# Reading a Helical Interface on an Ankyrin Repeat Protein

The surface we study belongs to an ankyrin repeat domain-containing protein from Alphaproteobacteria. The binder covers a patch built from helices and the loops between them. Much of it is greasy: W12, F40, F113, I117 and F151 all offer nonpolar surface. Charged residues sit among them, with R52, R73, D77 and E108 in or beside the contact area.

Target sequence: MSENKSPTAEIWEAISRGDIDQTRYLFSRYPDMINSFIPFGGGTFLHLAASRQGPDLIEAMIEIGFEVNKAGRVAGDTALVSASSYGNYAVARYLLDHGAKMDVEAPERNPLFAAIIGSSPDIVRMLLQEGVDSNVHYTGESMKGMDAIAFALERGEREIATIIAEWISDGDLDKIENLIEQGMKAAQMSNSAN

The binder is a small protein of 81 residues. A short loop leads into helix 1, which supplies many of the contacts, and helices 2 and 3 add more.

Starting binder sequence: MEFFVMFFNFRRVMHKNDDLDLELYDVLKELDDDDDDDDDEEELNEKMDEITIDIIELSNGDPDKIEKIAKDILKKLKKLR

Computed backbone of the complex, before any changes:
């Protein structure tokens, strides 16, 4: 059963090893797979690399022709969202420095919400410093109008909630306390509805 | 659980288990191959997206259930070859 691997399998394995030279070679051989989608979850190979590798591989892939802001097929998310959800600070930093956009139209495309999922205070601070809209809230049955503070509190991420509250309040302790109190009420209402 | 959280759980399970993603892809591609080349990738992507949503819904986003359901699907698809 030792047959040639599919191009998808060869590329996936090279990226998973962090093998930059093999990755360059494979995309030179299979240029149509640049910006193509990986099998499940609908991201590109850049999303895969952003989840687990370092900036050197990301740099090589961008040089090859990967689009920094290519949207995934299922969620419309970008590699920045992937890096943020995995807590990959170095790659998130690199992507932001190289044109990554911060789309907040849906929670699955929002890198701030992704960074909360990734439990990454450093990525949250970075996104705030880069100007992400920290006041967005999402309606719908399960979101119930929660903003990033409430979502962080619902997930038990009090440090992250405080970071966001400090940013919004410009360090004003009374405003921070009020935002956290409001967020806890929203998080409790979400849990009660379940 | 929010859908986007369940989606990220799905992606983590499938990418953590590289063999599972690729094995499922290979079997699904083999069963769906009709030798036409122009729209085959789009149809396969649609099937993979449908399976993704089905696994997410059946598992309610639980990582252990996601893995179990994906393995059960793979086992059933292998019987069809």
């Amino acid at each position: 059963m030792s047959e040639n691997k599919s191009p998808t399998a060869e590329i996936w394995e090279a990226i998973s090893r962090g093998d930059i030279d093999q990755t360059r070679y494979l995309f030179s051989r299979y240029p149509d797979m640049i910006n193509s989608f990986i099998p499940f979850g609908g991201g590109t190979f850049l999303h895969l690399a952003a989840s687990r590798q370092g900036p050197d591989l990301i740099e090589a892939m961008i040089e090859i022709g990967f689009e920094v802001n290519k949207a995934g097929r299922v969620a419309g998310d970008t590699a920045l969202v992937s890096a943020s959800s995995y807590g990959n600070y170095a790659v998130a930093r690199y992507l932001l420095d190289h044109g990554a956009k911060m789309d907040v139209e849906a929670p699955e495309r929002n890198p701030l919400f992704a960074a909360i999922i990734g439990s990454s205070p450093d990525i949250v601070r970075m996104l705030l410093q880069e100007g992400v809209d920290s006041n967005v809230h999402y309606t719908g049955e399960s979101m119930k109008g929660m903003d990033a503070i409430a979502f962080a509190l619902e997930r038990g991420e009090r440090e992250i909630a405080t970071i966001i509250a400090e940013w919004i309040s410009d360090g004003d302790l009374d405003k921070i306390e009020n935002l956290i109190e409001q967020g806890m009420k929203a998080a409790q209402m979400s849990n009660s509805a379940n | 659980m929010e859908f986007f959280v369940m989606f990220f759980n799905f992606r983590r399970v499938m990418h953590k288990n590289d063999d599972l993603d690729l094995e499922l892809y290979d079997v699904l591609k083999e069963l769906d191959d009709d030798d036409d080349d122009d729209d085959d990738e789009e149809e396969l992507n649609e099937k993979m997206d449908e399976i993704t949503i089905d696994i997410i819904e059946l598992s309610n986003g639980d990582p252990d259930k996601i893995e179990k359901i994906a393995k059960d699907i793979l086992k059933k698809l292998k019987k069809l070859r």

Every structure and every outcome here is computed; nothing was measured in the laboratory.

Each variant is compared with the working design, the best binder so far. A replacement is carried forward only if its variant is predicted to do better.

## E2L and M14F

The variant with E2L and M14F, set against the working design, is predicted to be an equivalent binder of the target, so the working design stays as it is. E2 lies in the loop before helix 1, where its side chain hydrogen-bonds to the target's S142 and to the backbone of M143. L2 gives up both bonds but still packs on S142 and M143, and adds F151. On helix 1, M14 and F14 both pack on the target's F40. A fair inference is that new nonpolar contact makes up for the lost polar contact at position 2.

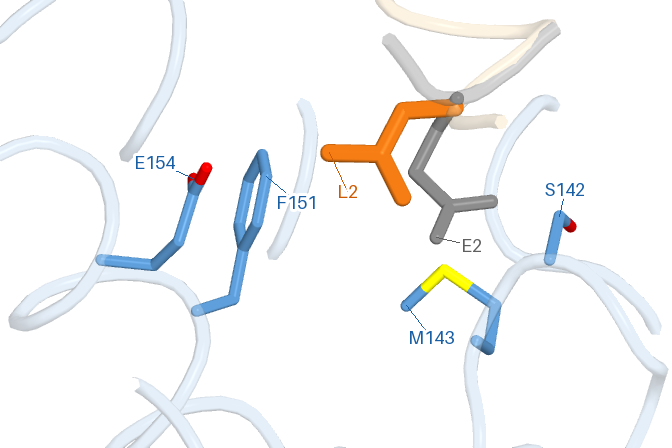
Close-up of E2L near the target's S142, M143, F151 and E154, with the old side chain in gray, the new one in orange and the target's residues in blue. Each close-up shows one of several predicted models, with close polar atoms joined by dashes; a bond that most other predictions lack is treated as absent in the text.

## R11Y and M48W

Now look at R11Y with M48W. Predicted call: no change to binding, and neither replacement is kept. R11, on helix 1, forms a salt bridge with the target's D77 and hydrogen-bonds to the backbone of G41. Y11 loses both. Instead its side chain bonds to the backbone of H47 and packs on Y86. On helix 3, W48 covers P39 and F40 just as M48 does. Tyrosine is both aromatic and polar, which may be how it finds substitute partners here.

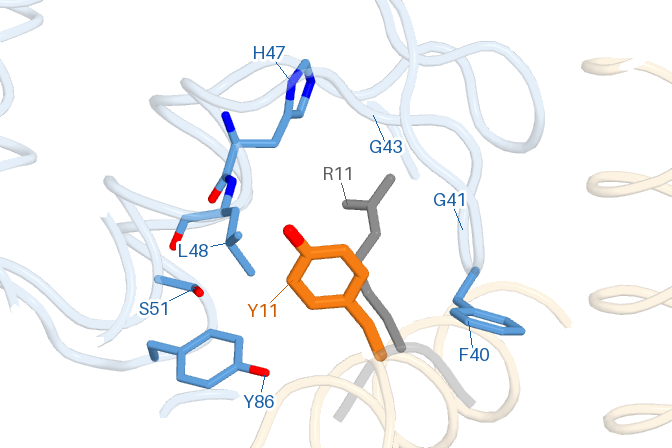
Close-up of R11Y, with the target's F40, G41, G43, H47, L48, S51 and Y86 drawn.

## R11K

The takeaway for R11K: predicted binding holds steady, and R11 remains. This variant tests a gentler replacement at the same position. K11 is still positively charged and keeps the salt bridge with the target's D77, but its side chain no longer bonds to the backbone of G41. Its own backbone now bonds to Y86. Keeping the charge preserves the main ionic contact, yet Y11 does equally well without it, so the charge does not look essential.

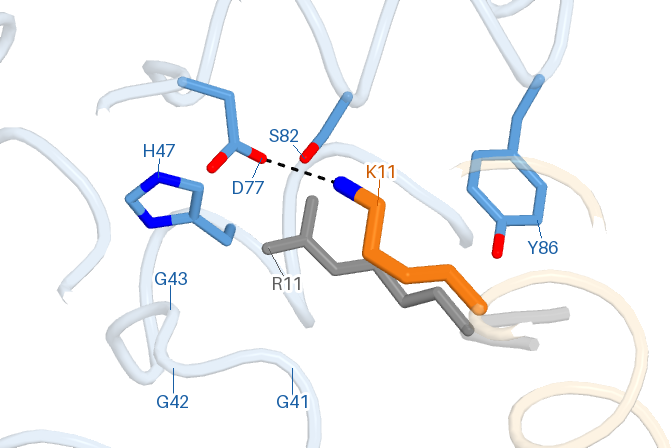
Close-up of R11K, with the target's G41, G42, G43, H47, D77, S82 and Y86 drawn.

## D18I and N45L

The complex between the target and the D18I, N45L variant is predicted to bind as tightly as the working design, which is retained. At the start of helix 2, D18 packs on the target's W12, hydrogen-bonds to it and forms a salt bridge with R52. I18 keeps only the packing. On helix 3, N45 both bonds to and packs on R73, while L45 only packs. Polar contacts are lost at both sites without a predicted penalty, perhaps because the nonpolar side chains still cover their neighbors.

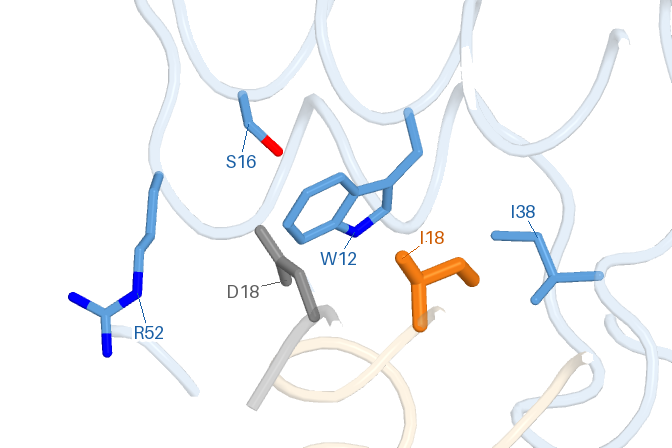
Close-up of D18I beside the target's W12, S16, I38 and R52.

## E2T and F7D

The variant with E2T and F7D, set against the working design, is predicted to be a far weaker binder of the target. Both replacements are dropped. T2 still touches S142 but loses M143 and the hydrogen bonds made by E2. On helix 1, F7 packs on G41, V74 and A75; D7 makes no steady contact with the target at all. D49, on helix 3, also loses its packing on R73 and V74. A charged side chain is a poor substitute for an aromatic one against nonpolar V74 and A75, which is a plausible reason for the drop, though the pair does not isolate F7D.

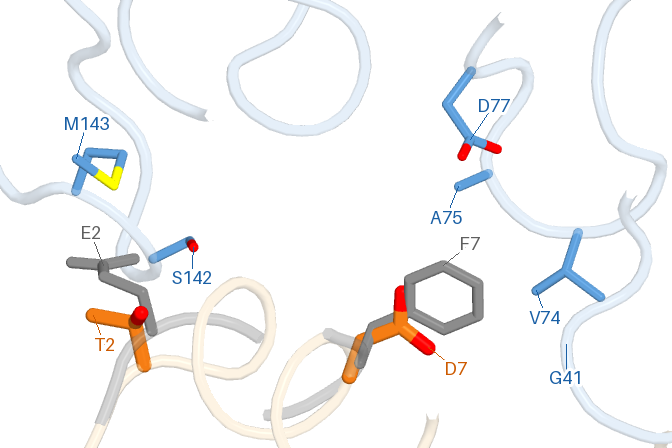
Close-up of E2T and F7D, with the target's G41, V74, A75, D77, S142 and M143 drawn.

## L22A and L24E

Turn to L22A with L24E, both on helix 2. Predicted call: a large reduction in binding, so both leucines stay. L22 packs on the target's A9 and W12, but the shorter A22 reaches only A9. L24 packs on F40, and E24 finds no steady partner. The whole binder also shifts its position on the target. Two nonpolar contacts are weakened or lost together, a likely contributor to the result, but this variant cannot divide the blame between them.

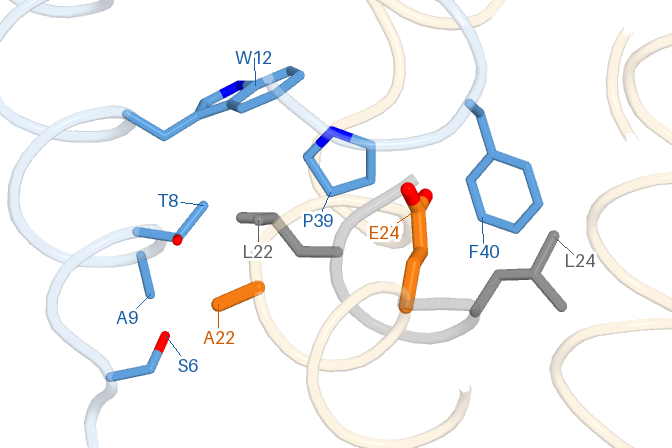
Close-up of L22A and L24E, with the target's S6, T8, A9, W12, P39 and F40 drawn.

## D21Y

The takeaway for D21Y: predicted binding stays level, and D21 is kept. D21, on helix 2, packs on the target's W12 and F40. Y21 holds both contacts, adds packing on P39 and hydrogen-bonds to that residue's backbone. M14, meanwhile, no longer packs on F40. More contact at one position therefore does not guarantee a better prediction, and the contacts do not show why the gain counts for so little.

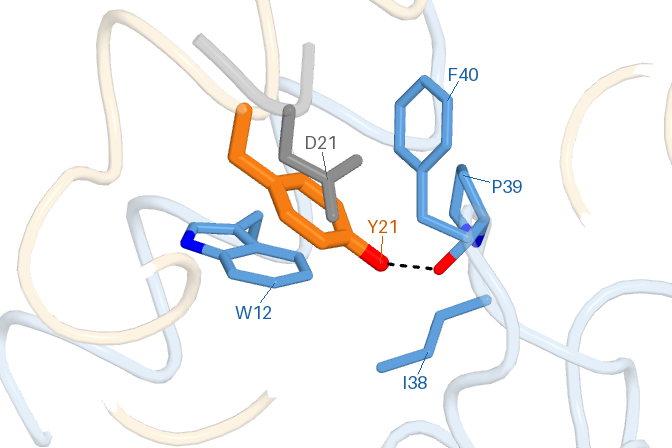
Close-up of D21Y, with the target's W12, I38, P39 and F40 drawn.

## E41D

The complex between the target and the E41D variant is predicted to bind about as tightly as the working design, and E41 is left in place. Neither E41 nor D41, on helix 3, has a steady contact with the target. The replacement shortens the side chain while keeping its negative charge, so little change is unsurprising.

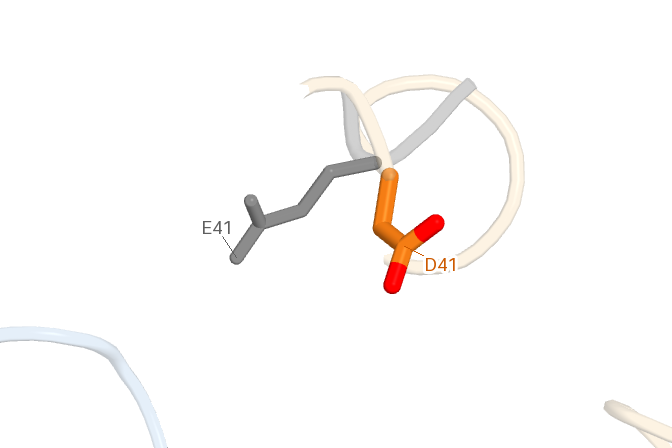
Close-up of E41D, where no target residue is close enough to be drawn.

## K16W and D18Y

The variant with K16W and D18Y, set against the working design, is predicted to be an equivalent binder, and neither replacement moves forward. K16, near the end of helix 1, only grazes the target's R52. W16 packs on S16, L48 and R52 and hydrogen-bonds to Y86. Y18 trades the salt bridge of D18 for packing on A9, W12 and E13, plus a hydrogen bond to E13. Elsewhere, F7 loses G41 and H15 loses W12. These losses may offset the new aromatic contacts.

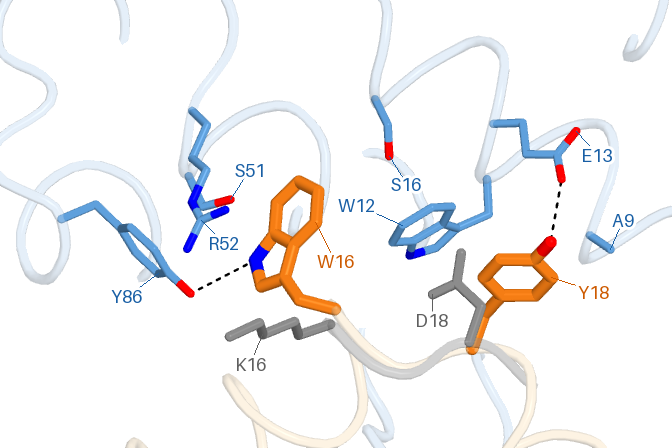
Close-up of K16W and D18Y, the old binder laid onto the new pose, with the target's A9, W12, E13, S16, S51, R52 and Y86 drawn.

## E2V

Back to the loop, with E2V alone. Predicted call: no effect on binding, so E2 stays. V2 still packs on the target's S142 and M143 but loses both side-chain hydrogen bonds. Like L2, it is nonpolar and keeps the packing, which again suggests that the bonds of E2 are not decisive.

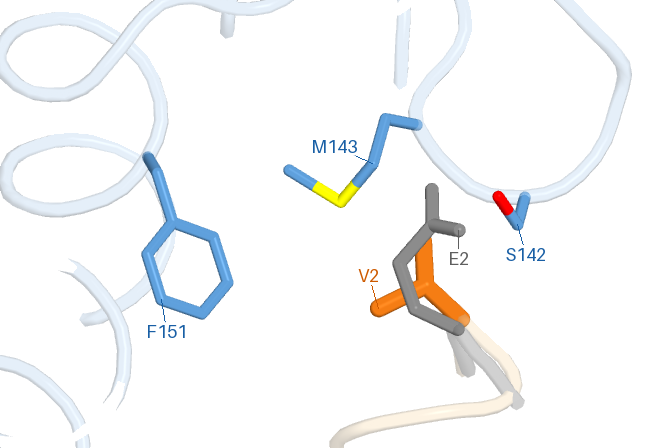
Close-up of E2V, with the target's S142, M143 and F151 drawn.

## F4I

The takeaway for F4I: binding is predicted to improve. I4 joins the working design, and later variants are built on it. F4, on helix 1, packs on the target's P107, E108, F113, I117, M143 and F151. I4 keeps all of these except M143. Nearby, F3 gains packing on E108 and a hydrogen bond from its own backbone to S142. The smaller, still nonpolar side chain may suit this crowded pocket better, but the contacts alone do not prove it.

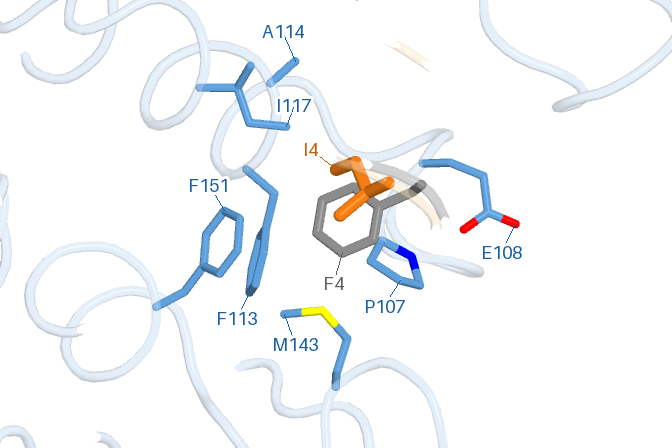
Close-up of F4I, with the target's P107, E108, F113, A114, I117, M143 and F151 drawn.

## D26S

The complex between the target and the D26S variant is predicted to bind as tightly as the new working design, which keeps D26. On helix 2, neither D26 nor S26 has a steady contact with the target. Some distant contacts rearrange, including the loss of a salt bridge between E42 and the target's R73. Removing a charge that has no partner would be expected to matter little.

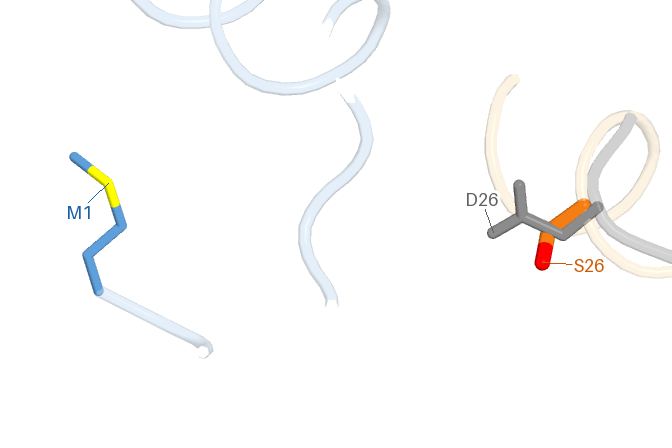
Close-up of D26S, with the target's M1 drawn.

## D18V and D49Y

The variant with D18V and D49Y, set against the working design, is predicted to be an equivalent binder, so both aspartates remain. In the working design D18 now only packs on the target's W12, and V18 does the same. D49, on helix 3, packs on R73 and V74 and forms a salt bridge with R73. Y49 keeps V74 alone. D21 gains hydrogen bonds to the backbones of F40 and G41, which may help cover the loss.

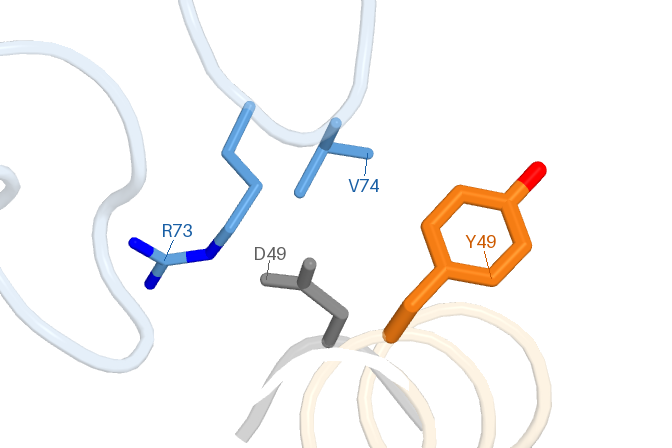
Close-up of D49Y beside the target's R73 and V74.

## L22A

L22A now appears by itself. Predicted call: binding is reduced, and L22 is kept. L22 packs on the target's A9 and W12; A22 loses W12 and scarcely reaches A9. I4 also loses its contact with F151, and H15 its contact with W12. The likely reason is size: alanine is too short to fill the space that leucine occupies. Here the replacement stands alone, so the predicted harm belongs to it.

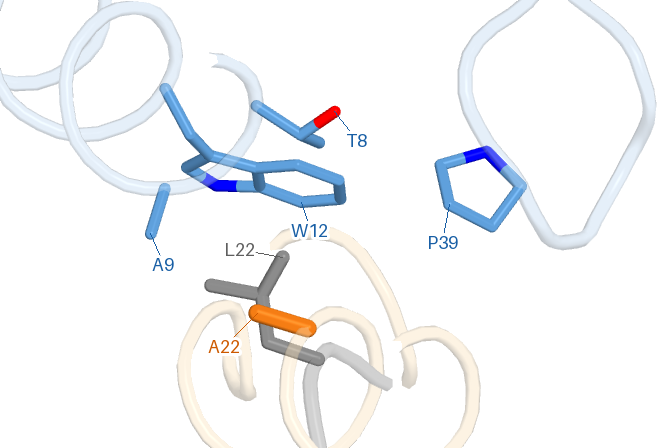
Close-up of L22A, with the target's T8, A9, W12 and P39 drawn.

## F8L and E42V

The takeaway for F8L with E42V: predicted binding holds steady, and neither is adopted. F8, on helix 1, packs on the target's V81, S85 and I117. L8 keeps S85 and I117. On helix 3, V42 loses the salt bridge that E42 makes with R73. Leucine is smaller than phenylalanine but equally nonpolar, which may be enough at position 8.

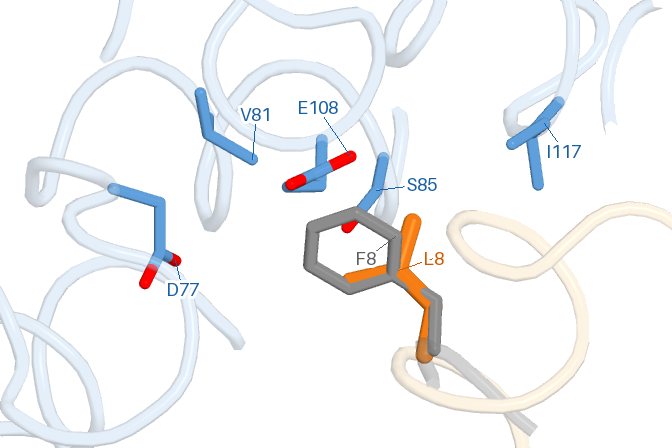
Close-up of F8L, with the target's D77, V81, S85, E108 and I117 drawn.

## E23Q

The complex between the target and the E23Q variant is predicted to bind as tightly as the working design, and E23 stays. This helix 2 residue has no steady contact with the target before or after. Glutamine is close in size to glutamate but uncharged, and with no partner in reach the lost charge seems to cost nothing.

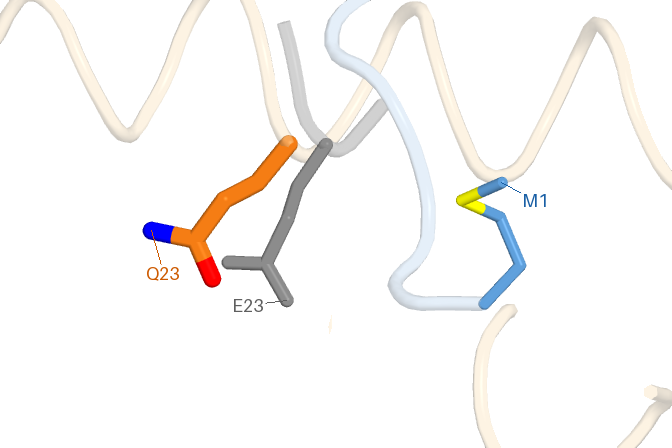
Close-up of E23Q, with the target's M1 drawn.

## H15F and D18Q

The variant with H15F and D18Q, set against the working design, is predicted to be a stronger binder of the target. Both replacements are carried forward. H15, on helix 1, packs on W12 and L48 and hydrogen-bonds to Y86. F15 gives up W12 and Y86 but packs on I38, G41, H47, L48 and S51, while its backbone bonds to R52. Q18 keeps the packing on W12 and adds a hydrogen bond to E13. The broader nonpolar contact of F15 is a reasonable explanation, but the two replacements arrived together and neither can claim the gain alone.

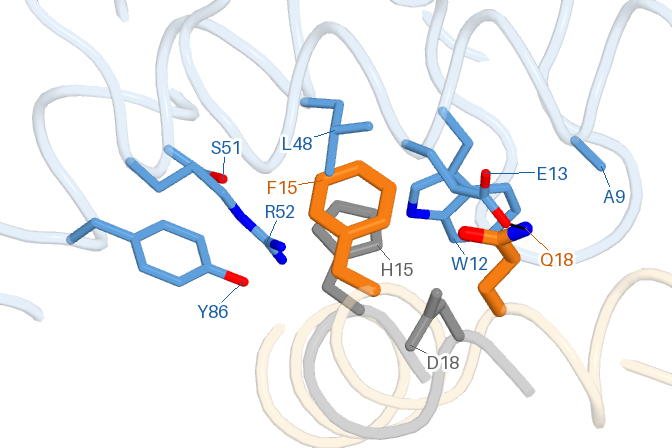
Close-up of H15F and D18Q, with the target's A9, W12, E13, L48, S51, R52 and Y86 drawn.

## K16E

Consider K16E, made on the updated working design. Predicted call: no change in binding, so K16 stays. K16 barely meets the target's R52, whereas E16 forms a salt bridge with it. At the same time, the backbone of F15 loses its bond to R52, and Q18 loses its bond to E13. The new attraction between opposite charges may be offset by these losses.

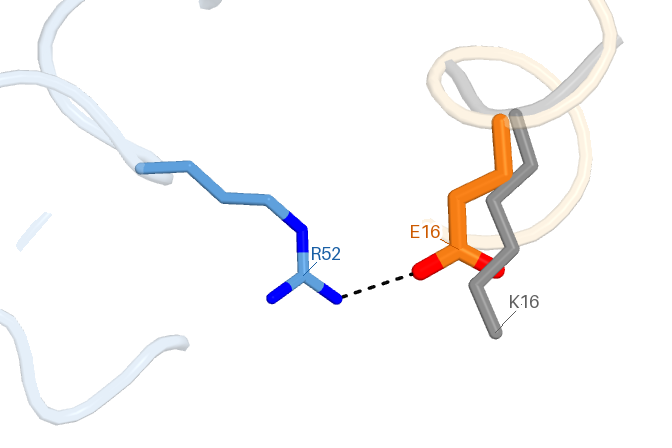
Close-up of K16E beside the target's R52.

## The final design

The best design carries F4I, H15F and D18Q, and is predicted to bind the target better than the starting binder does.

Final binder sequence: MEFIVMFFNFRRVMFKNQDLDLELYDVLKELDDDDDDDDDEEELNEKMDEITIDIIELSNGDPDKIEKIAKDILKKLKKLR

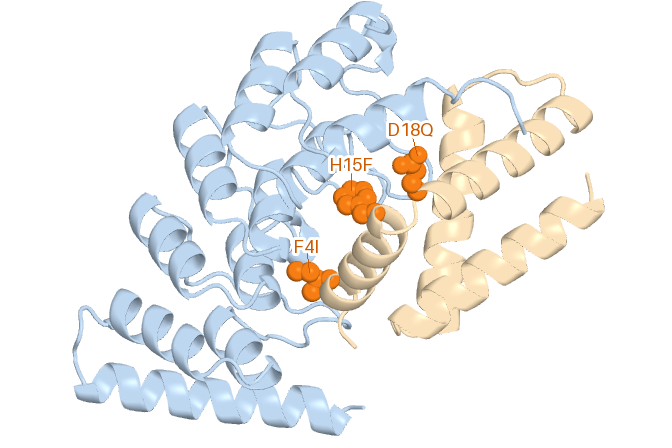
The whole final complex, with the target in pale blue, the binder in pale orange and the side chains that differ from the start shown as orange spheres.

## What this target wants from a binder

The predictions favor a nonpolar face on helix 1. Position 4 lies against P107, F113, I117 and F151, and isoleucine is preferred there to phenylalanine. Position 8 appears to accept leucine or phenylalanine. Position 7 faces V74 and A75 and probably needs a nonpolar side chain: aspartate there came with a large predicted loss, though E2T was changed alongside it. Phenylalanine at position 15 looks promising over I38 and L48, but its gain is shared with D18Q.

On helix 2, L22 is the clearest requirement. Shortening it to alanine is predicted to hurt by itself, so keep a side chain long enough to reach W12. L24 covers F40, and a charged replacement looks risky there, although it was tried only together with L22A. Position 18 is more tolerant: several quite different side chains keep contact with W12.

Polar contacts deserve a cooler eye. Position 2 accepts leucine or valine in place of glutamate, and position 11 accepts lysine or tyrosine in place of arginine, all without a predicted change. A new salt bridge from position 16 to R52 brings no predicted gain either. Positions 23, 26 and 41, which lack steady contact with the target, offer little leverage in the replacements tried.

The predictions therefore favor protecting the nonpolar contacts first, fitting side-chain size to each pocket, and avoiding charge where the target is greasy. Count a new contact as an improvement only when the whole complex is predicted to benefit.